# Mutating a minibinder against a Bet v I/Major latex protein domain

The target is a Bet v I/Major latex protein domain-containing protein from Caryophyllales.

Target sequence: MDHLDWVEGETKLKCDAEKFFEVWSRKSYLVSQLCPHRYPKIELHEGDWDKVGSVHTWTYVCNEVGEHSFVKIRVDEFDGENRCVNYSYEDGAVIKNHYKTLKSKIQVTPQDEGCIVKWHFDYEKMNKNAPDPNLYIDFLLGTAKDIDACLCSA

Starting binder: RTEAEVEYFIEFTKEQIVNAIEGLRDEIEEAEEAGEEPDYDLVTALPKAIEPNIKRLKELYEELERVREENQ

Backbone model:
């Protein structure tokens, strides 16, 4: 059995945990409406946004010249009580070229003020030349900060 | 960028503006249907996402003009 690897990253946000979770996980199309410079298009193909088994395509801006790429994801687990969602990555250039498996988890945890959002990736590389998914975590954390700024500005 | 690429980004930027306007409308309509005040965090945030795309749209049209002049 090949060993699964993982990476994770987190950041503090000023907005309420449930508000961020609503935007990211219950009404995910809002991410493309609030943050189109990172996610210009988010589409629901099967199910509902917050239901296990639903299938989304998240189109993202992948470089400084504004080129787009995409990932197709499936919701594997949805825990609204604890603001935690698990996804499997089923398609996109990343999957086809780099990973036998790629899964992510978002966790949004309340703090005395604001919240902490964390992304965790479990993955199995297709070969040793595949990159670690740290750049995806950096991109996700940057998106979270941009959304936070939109939600919390006075 | 080529003329076709600039035209693509113009149309795409228009779509992004419309998408956020629809989001704003949806939030107001959902609250009215529920007999509640709108989610002020969202209805405040959505216009802020629109403004940069309006600026970008203007810049793309300026770029399109330059590219067309260069291709003459």
């Amino acid at each position: 059995m090949d060993h699964l690897d993982w990476v994770e990253g987190e950041t503090k946000l000023k907005c309420d945990a449930e508000k961020f979770f609503e935007v990211w996980s219950r009404k995910s199309y809002l991410v493309s409406q609030l943050c189109p410079h990172r996610y210009p298009k988010i589409e629901l193909h099967e199910g509902d946004w917050d239901k296990v088994g639903s299938v989304h395509t998240w189109t993202y801006v992948c470089n400084e010249v504004g080129e787009h790429s995409f990932v197709k994801i499936r919701v594997d687990e949805f825990d609204g009580e604890n603001r935690c969602v698990n996804y499997s990555y089923e398609d996109g250039a990343v999957i086809k070229n780099h990973y036998k498996t790629l899964k992510s988890k978002i966790q949004v945890t309340p703090q005395d003020e604001g919240c902490i959002v964390k992304w965790h990736f479990d993955y199995e590389k297709m070969n040793k030349n595949a990159p670690d998914p740290n750049l995806y975590i950096d991109f996700l954390l940057g998106t979270a900060k941009d959304i936070d700024a939109c939600l919390c500005s006075a | 960028r080529t003329e076709a690429e600039v035209e693509y980004f113009i149309e795409f930027t228009k779509e992004q503006i419309v998408n956020a306007i629809e989001g704003l409308r949806d939030e107001i309509e959902e609250a009215e249907e529920a007999g509640e005040e709108p989610d002020y965090d969202l209805v405040t945030a959505l216009p802020k996402a629109i403004e940069p795309n309006i600026k970008r749209l203007k810049e793309l049209y300026e770029e399109l003009e330059r590219v067309r002049e260069e291709n003459q």

Every structure here, and every judgment about binding, comes from computational prediction rather than measurement.

## 1. Phe12Leu and Lys48Arg

The first variant changes both binder helices. Phe12, on helix 1, rests against the target's Pro40 and His68, while Lys48, on helix 2, hydrogen-bonds to the backbone of target Ser153. The predicted effect is positive, and this variant becomes the current lead.

Leu12 keeps only the His68 contact. Arg48 hydrogen-bonds to the backbone of target Cys150 and lies against Cys150 and Ser153, while binder Asn19 loses its hydrogen bond to target Ser32. Arginine's broad guanidinium group may suit this patch, but neither mutation can be credited alone.

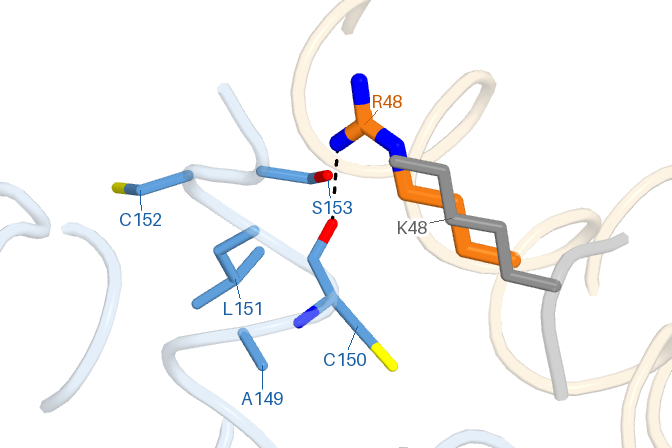
Lys48Arg beside target Cys150 and Ser153, with the old side chain gray, the new one orange and target residues blue. Each close-up shows one of several predicted models, with close polar atoms joined by dashes; some don't hold up in repeat predictions, and the text doesn't count them.

## 2. Gln16Met

In the current lead, Gln16 on helix 1 leans on target Pro36 and hydrogen-bonds to its backbone. With methionine, predicted affinity is essentially unchanged, and the mutation is not kept. Met16 still touches Pro36 but lacks the hydrogen bond, so perhaps a more hydrophobic contact offsets the polar one lost.

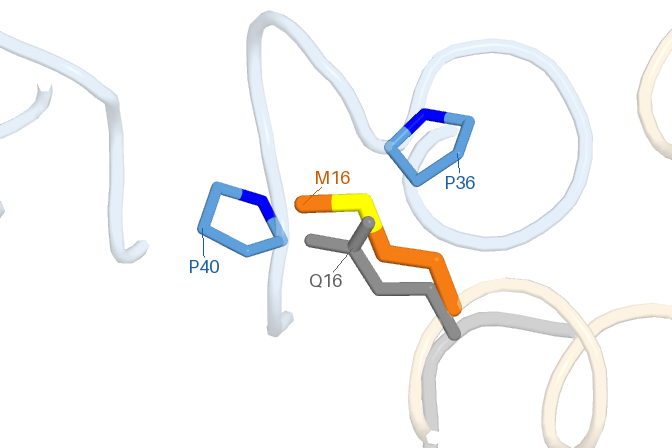
Gln16Met with target Pro36 and Pro40.

## 3. Leu46Val and Ala49Leu

On binder helix 2, Leu46 sits against target Gln33 and Leu34, and Ala49 meets Leu34 from a turn farther along. Shrinking the first while enlarging the second is predicted to destabilize the complex severely, and both mutations are dropped. No reliable binding pose emerges. Valine may leave a gap, or the new leucine may crowd Leu34; the pair cannot separate these possibilities.

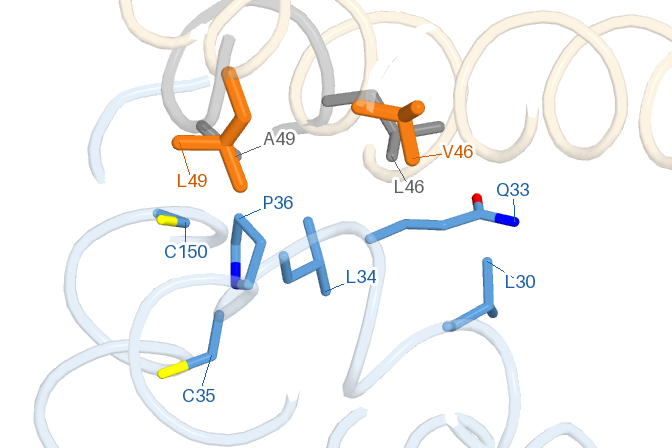
Leu46Val and Ala49Leu near target Leu30, Gln33, Leu34 and Pro36.

## 4. Gln16His

Here an imidazole ring replaces binder Gln16, which touches target Pro36 and bonds to its backbone. The mutation is expected to enhance affinity, and it joins the current lead. His16 lies against Pro36 without the hydrogen bond. Since flexible methionine brings no gain, I suspect that the flat ring matters: aromatic faces often pair well with proline.

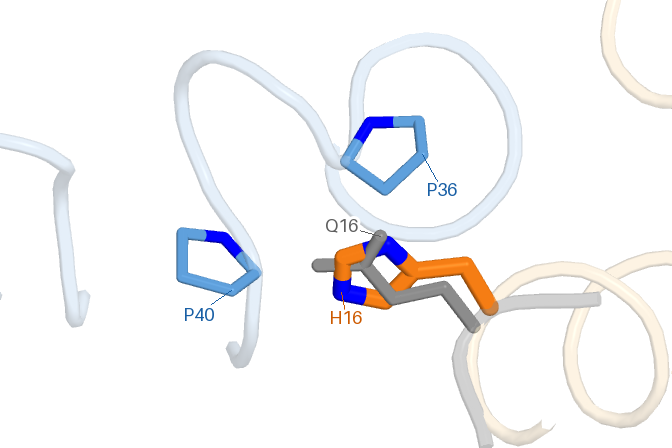
Gln16His beside target Pro36 and Pro40.

## 5. Ala31Gly and Glu36Arg

Neither Ala31, on binder helix 1, nor Glu36, in the loop after it, makes a lasting contact with the target. The pair is computed to be unfavorable and is left behind. The new residues make no lasting contact either, so the interface does not explain the result. Glycine could loosen the helix, or the charge reversal could disturb local electrostatics.

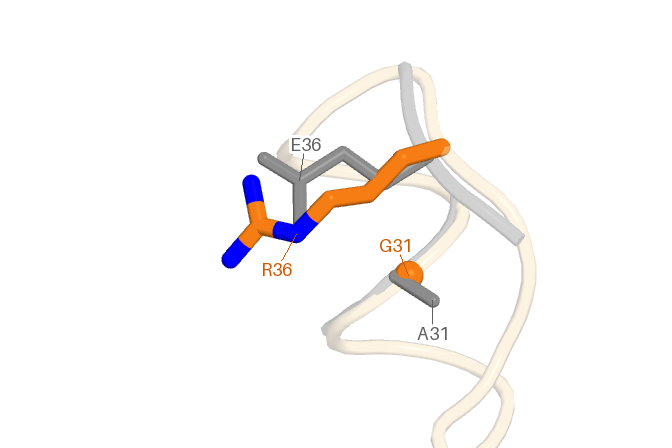
Ala31Gly and Glu36Arg, with no target residue near enough to draw.

## 6. Glu27Tyr

Binder Glu27, on helix 1, forms a salt bridge with target Lys27. Tyrosine is expected to reduce affinity sharply, so glutamate stays. The variant cannot be placed on the target with confidence. Losing the charge pair is a plausible cause, although the bulky ring may also fit poorly.

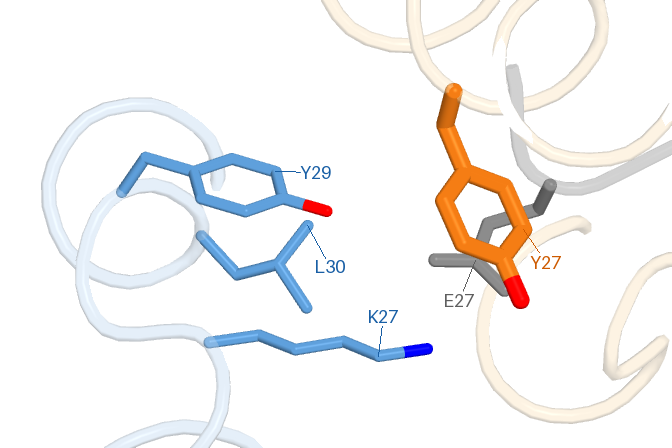
Glu27Tyr with target Lys27, Tyr29 and Leu30.

## 7. Glu32Arg

This mutation reverses the charge of binder Glu32, a helix 1 residue with no regular partner on the target. The predicted effect is neutral, and the current lead stands. Arg32 finds no partner either, suggesting that charge matters little at this spot.

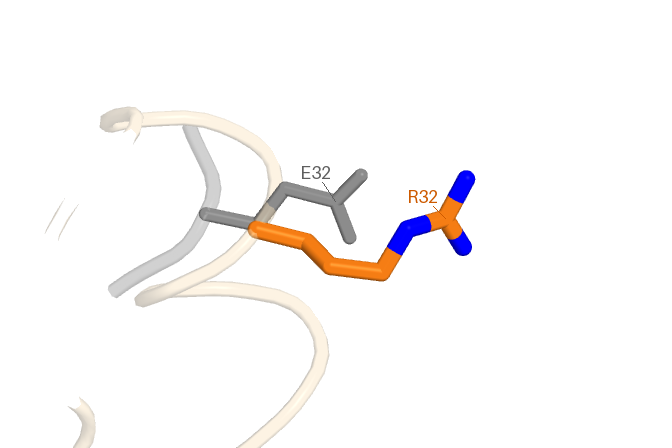
Glu32Arg, with no target residue within drawing range.

## 8. His16Phe

The current lead's His16 rests on target Pro36, and phenylalanine offers a larger, nonpolar ring in its place. The exchange is predicted to stabilize the complex and is carried forward. Phe16 reaches both Pro36 and Pro40 of the target. Its hydrophobic face probably covers these prolines better than histidine's does, and it has no polar ring atoms to strip of water.

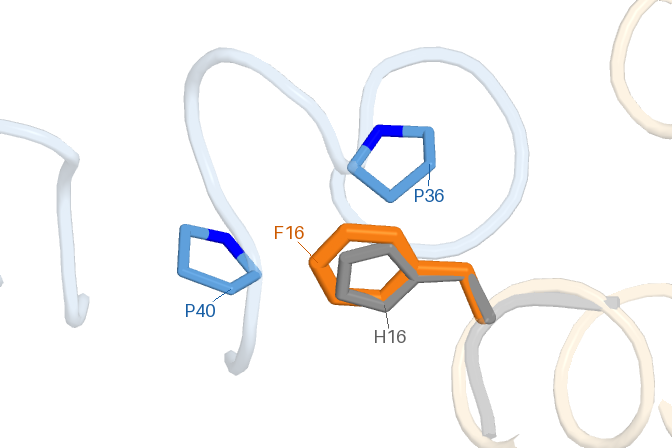
His16Phe against target Pro36 and Pro40.

## 9. Glu22Gln

Binder Glu22, on helix 1, has no persistent target contact, and glutamine removes its charge while keeping its shape. Computed binding stays about level, so the mutation is not adopted. Gln22 is likewise unengaged, as one would expect of a position that contributes little to the interface.

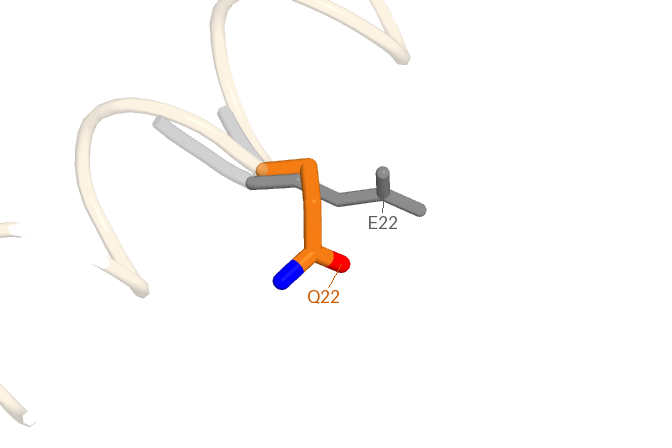
Glu22Gln, with no target residue close enough to show.

## 10. Glu70Ala

Glu70 lies on helix 2 near the binder's C-terminus and does not steadily touch the target. Trimming it to alanine makes no appreciable difference to the prediction, and the current lead is retained. Ala70 also stays out of contact, so the longer side chain appears dispensable.

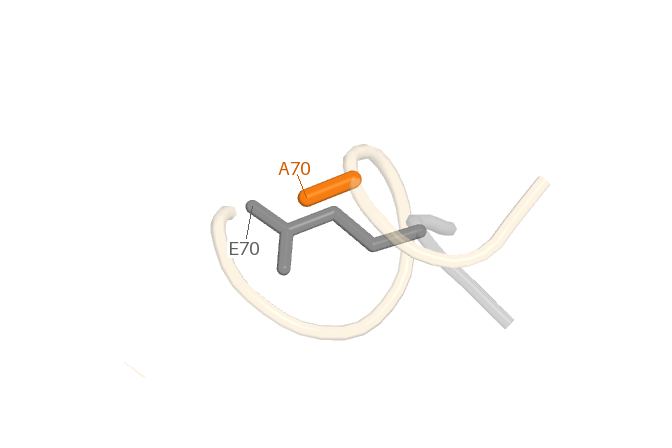
Glu70Ala, with the target too distant to draw.

## 11. Pro47Ala

Pro47 sits on binder helix 2 between the interface residues Leu46 and Arg48, with no stable target contact of its own. The predicted effect of alanine is negative, so proline remains.

Ala47 makes no contact to speak of, but binder Asp41 loses its packing against target Lys19, and Arg48 its packing against target Cys150 and Ser153. Although alanine is normally the better helix former, proline may shape this helix in a way that presents those side chains to the target.

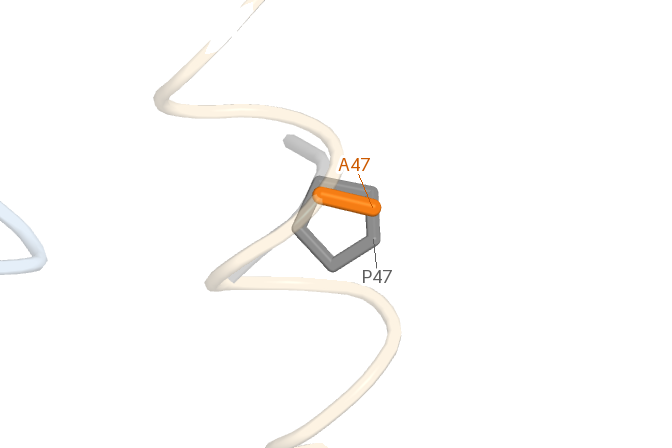
Pro47Ala, with no target residue near enough to appear.

## 12. Phe9Tyr and Glu22Gln

Both mutations fall on binder helix 1, where Phe9 grazes target Val65 and Glu22 has no steady partner. Together they are computed to be neutral, and neither is kept. Tyr9 gains a hydrogen bond to the Val65 backbone, while Gln22 remains unengaged. As Glu22Gln alone is also neutral, the new bond seems to add little, perhaps because it merely replaces bonds to water.

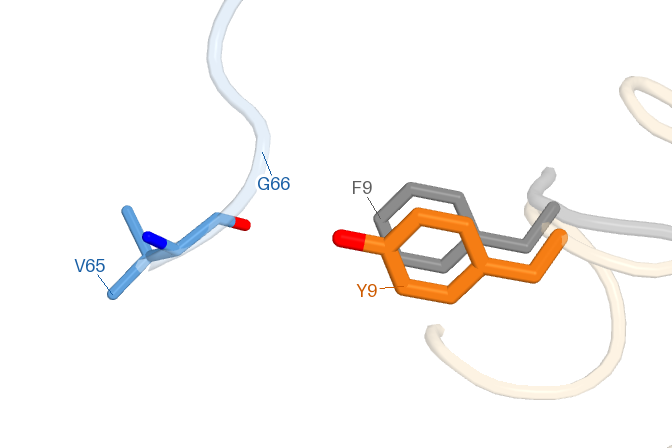
Phe9Tyr beside target Val65 and Gly66.

## 13. Ala49Gln

The methyl group of binder Ala49 rests on target Leu34. Putting a longer, polar glutamine there is computed to be strongly unfavorable, and alanine is retained.

Gln49 hydrogen-bonds to the Leu34 backbone and touches target Pro36. Binder Tyr8 and Arg48 gain hydrogen bonds to target His68 and the Ser153 backbone, respectively, but the backbone hydrogen bond between binder Asn19 and target Gln33 disappears. Such scattered changes suggest that the larger residue shifts the whole binder, at a cost the new bonds do not repay.

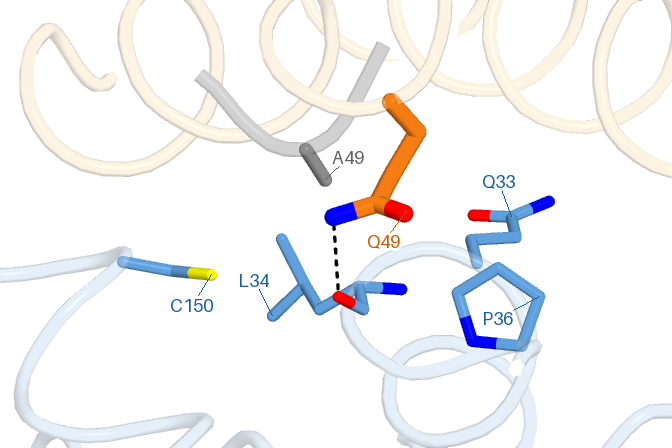
Ala49Gln among target Gln33, Leu34, Pro36 and Cys150.

## 14. Leu46Arg

Binder Leu46 nestles against target Gln33 and Leu34, and arginine brings a charge to that spot. Expected affinity is greatly reduced, leaving the current lead in place.

Arg46 hydrogen-bonds to Gln33, and binder Phe9 and Ala45 pick up contacts with target Gly66 and Leu34, respectively. However, binder Asn19 loses its bond to Gln33, and Glu27 and Glu30 lose their salt bridges to target Lys27. The binder probably rolls to accommodate a long, charged side chain where leucine had fitted.

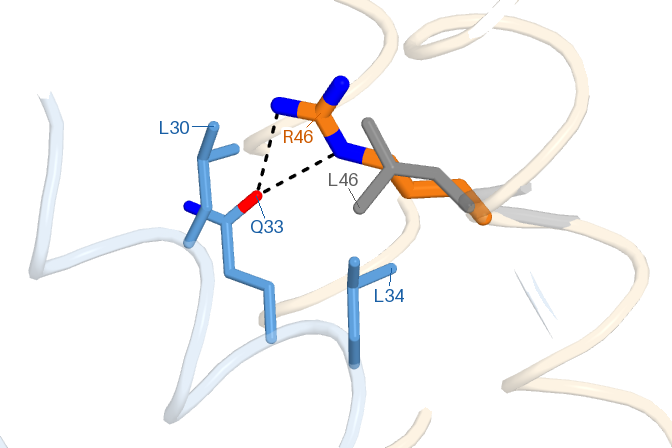
Leu46Arg with target Leu30, Gln33 and Leu34.

## 15. Phe16Thr

Binder Phe16 spans target Pro36 and Pro40. Replacing it with small, beta-branched threonine has a large negative predicted effect, so the ring stays. Thr16 touches only Pro36, and binder Phe9 gains a contact with target Gly66. Taken with glutamine, methionine and histidine at this position, the result suggests that the prolines prefer a broad aromatic surface.

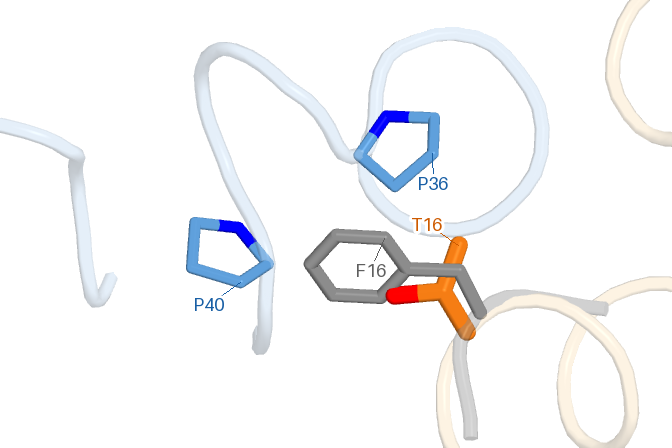
Phe16Thr near target Pro36 and Pro40.

## 16. Ala45Met

Ala45, on binder helix 2, lies against target Cys150 and Leu151. Methionine is predicted to destabilize the complex markedly and is discarded. The modelled arrangement is too uncertain for new contacts to be read. The helix likely approaches the target so closely here that a long side chain has nowhere to go.

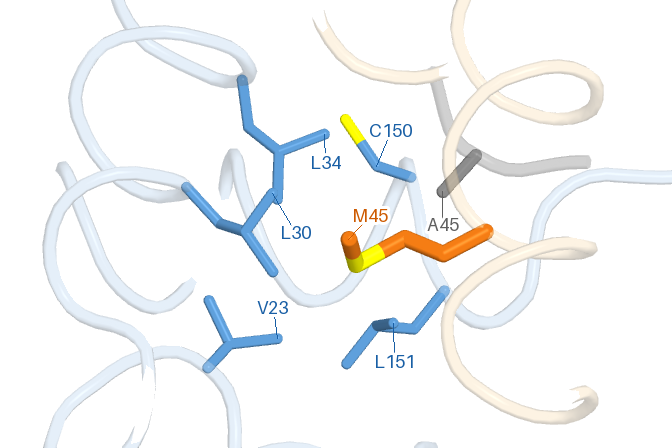
Ala45Met among target Val23, Leu30, Leu34, Cys150 and Leu151.

## 17. Leu46Ile

Isoleucine keeps the size and hydrophobicity of binder Leu46, the partner of target Gln33 and Leu34, but branches closer to the backbone. The swap is computed to be highly unfavorable, and leucine is kept. Ile46 only brushes target Leu30, Gln33 and Leu34, and binder Asn19 again loses its bond to Gln33. The site appears to select for leucine's shape, with hydrophobicity alone being insufficient.

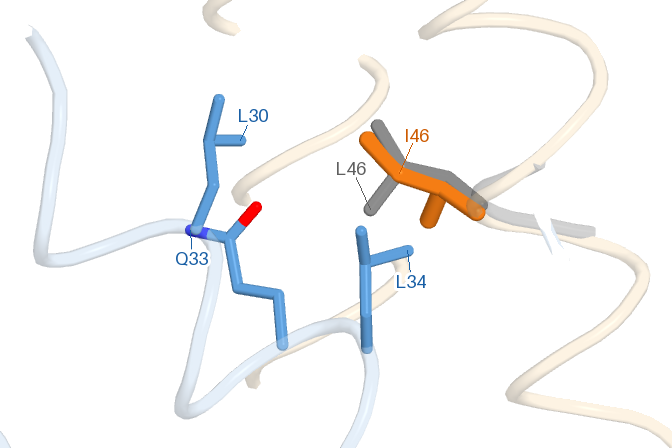
Leu46Ile beside target Leu30, Gln33 and Leu34.

## 18. Gly23Leu

Gly23, on binder helix 1, makes only glancing contact with target Gln33. Adding a leucine side chain is expected to reduce affinity steeply, and the current lead is unchanged. No dependable docking arrangement is found. Glycine may be useful precisely because its lack of a side chain lets the helix pass close to the target.

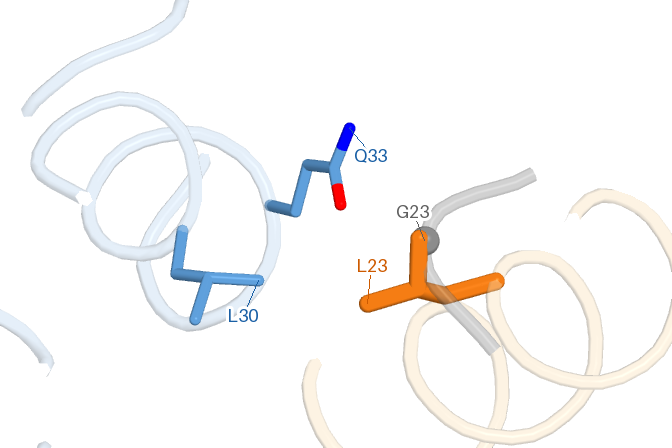
Gly23Leu with target Leu30 and Gln33.

## 19. Ala45Leu

A branched hydrophobic residue now replaces binder Ala45, which touches target Cys150 and Leu151. The predicted effect is strongly negative, so alanine stays. As with methionine, there is no trustworthy pose. Both replacements are nonpolar and comfortable in helices, which points to their size as the likely problem.

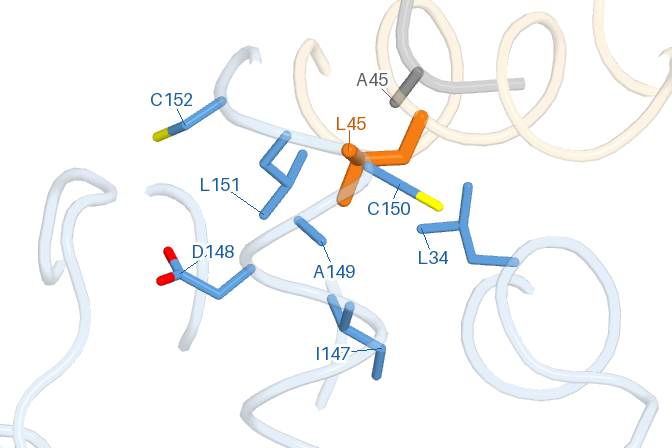
Ala45Leu laid onto the earlier design's pose, near target Leu34, Cys150 and Leu151.

## The best design and what the target favors

The best design is variant 8, carrying Phe12Leu, Lys48Arg and Gln16Phe, the last reached by way of histidine. It is predicted to bind far better than the starting design, and its interface is modelled with confidence.

Final binder: RTEAEVEYFIELTKEFIVNAIEGLRDEIEEAEEAGEEPDYDLVTALPRAIEPNIKRLKELYEELERVREENQ

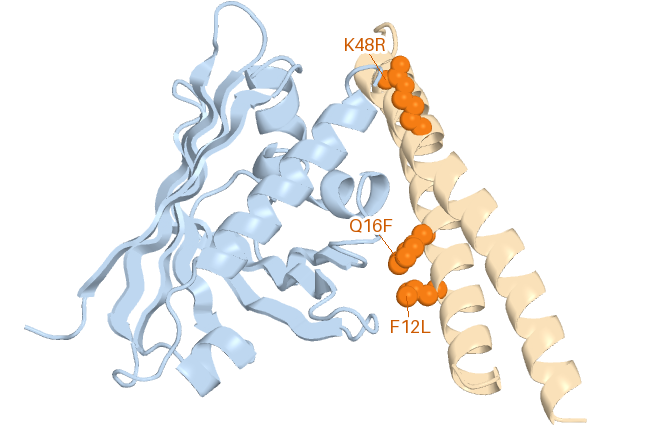
The final complex, with the target pale blue, the binder pale orange and the side chains that differ from the start as orange spheres.

On binder helix 2, the predictions favor a close hydrophobic fit: leucine at 46 against target Gln33 and Leu34, alanine at 45 against Cys150 and Leu151, and alanine at 49 against Leu34. Proline is preferred to alanine at 47, possibly for the helix geometry it sets. Binder Leu42 also contacts target Lys19 and Leu30, though no variant tests it.

On helix 1, they favor an aromatic ring at 16, with phenylalanine the best of those tried for covering target Pro36 and Pro40, and glycine over leucine at 23. The backbone hydrogen bond between binder Asn19 and target Gln33 seems to mark good seating, since several strongly disfavored variants lose it. Binder Leu12, against target His68, and Arg48, against target Cys150 and Ser153, are supported only as a pair.

Acidic binder residues meet the target's lysines: Glu27 and Glu30 pair with Lys27, and Asp39 pairs with Lys19 despite lying near target Glu22. Of these acids only Glu27 is tested, and it is strongly preferred to tyrosine.

The predictions argue against adding bulk at binder positions 23, 45 or 49, changing the shape or charge of Leu46, shrinking Phe16, or combining Ala31Gly with Glu36Arg. Positions 22, 32 and 70 tolerate the mutations tried but gain nothing from them. Above all, the predictions favor preserving the snug nonpolar fit over adding hydrogen bonds that disturb it.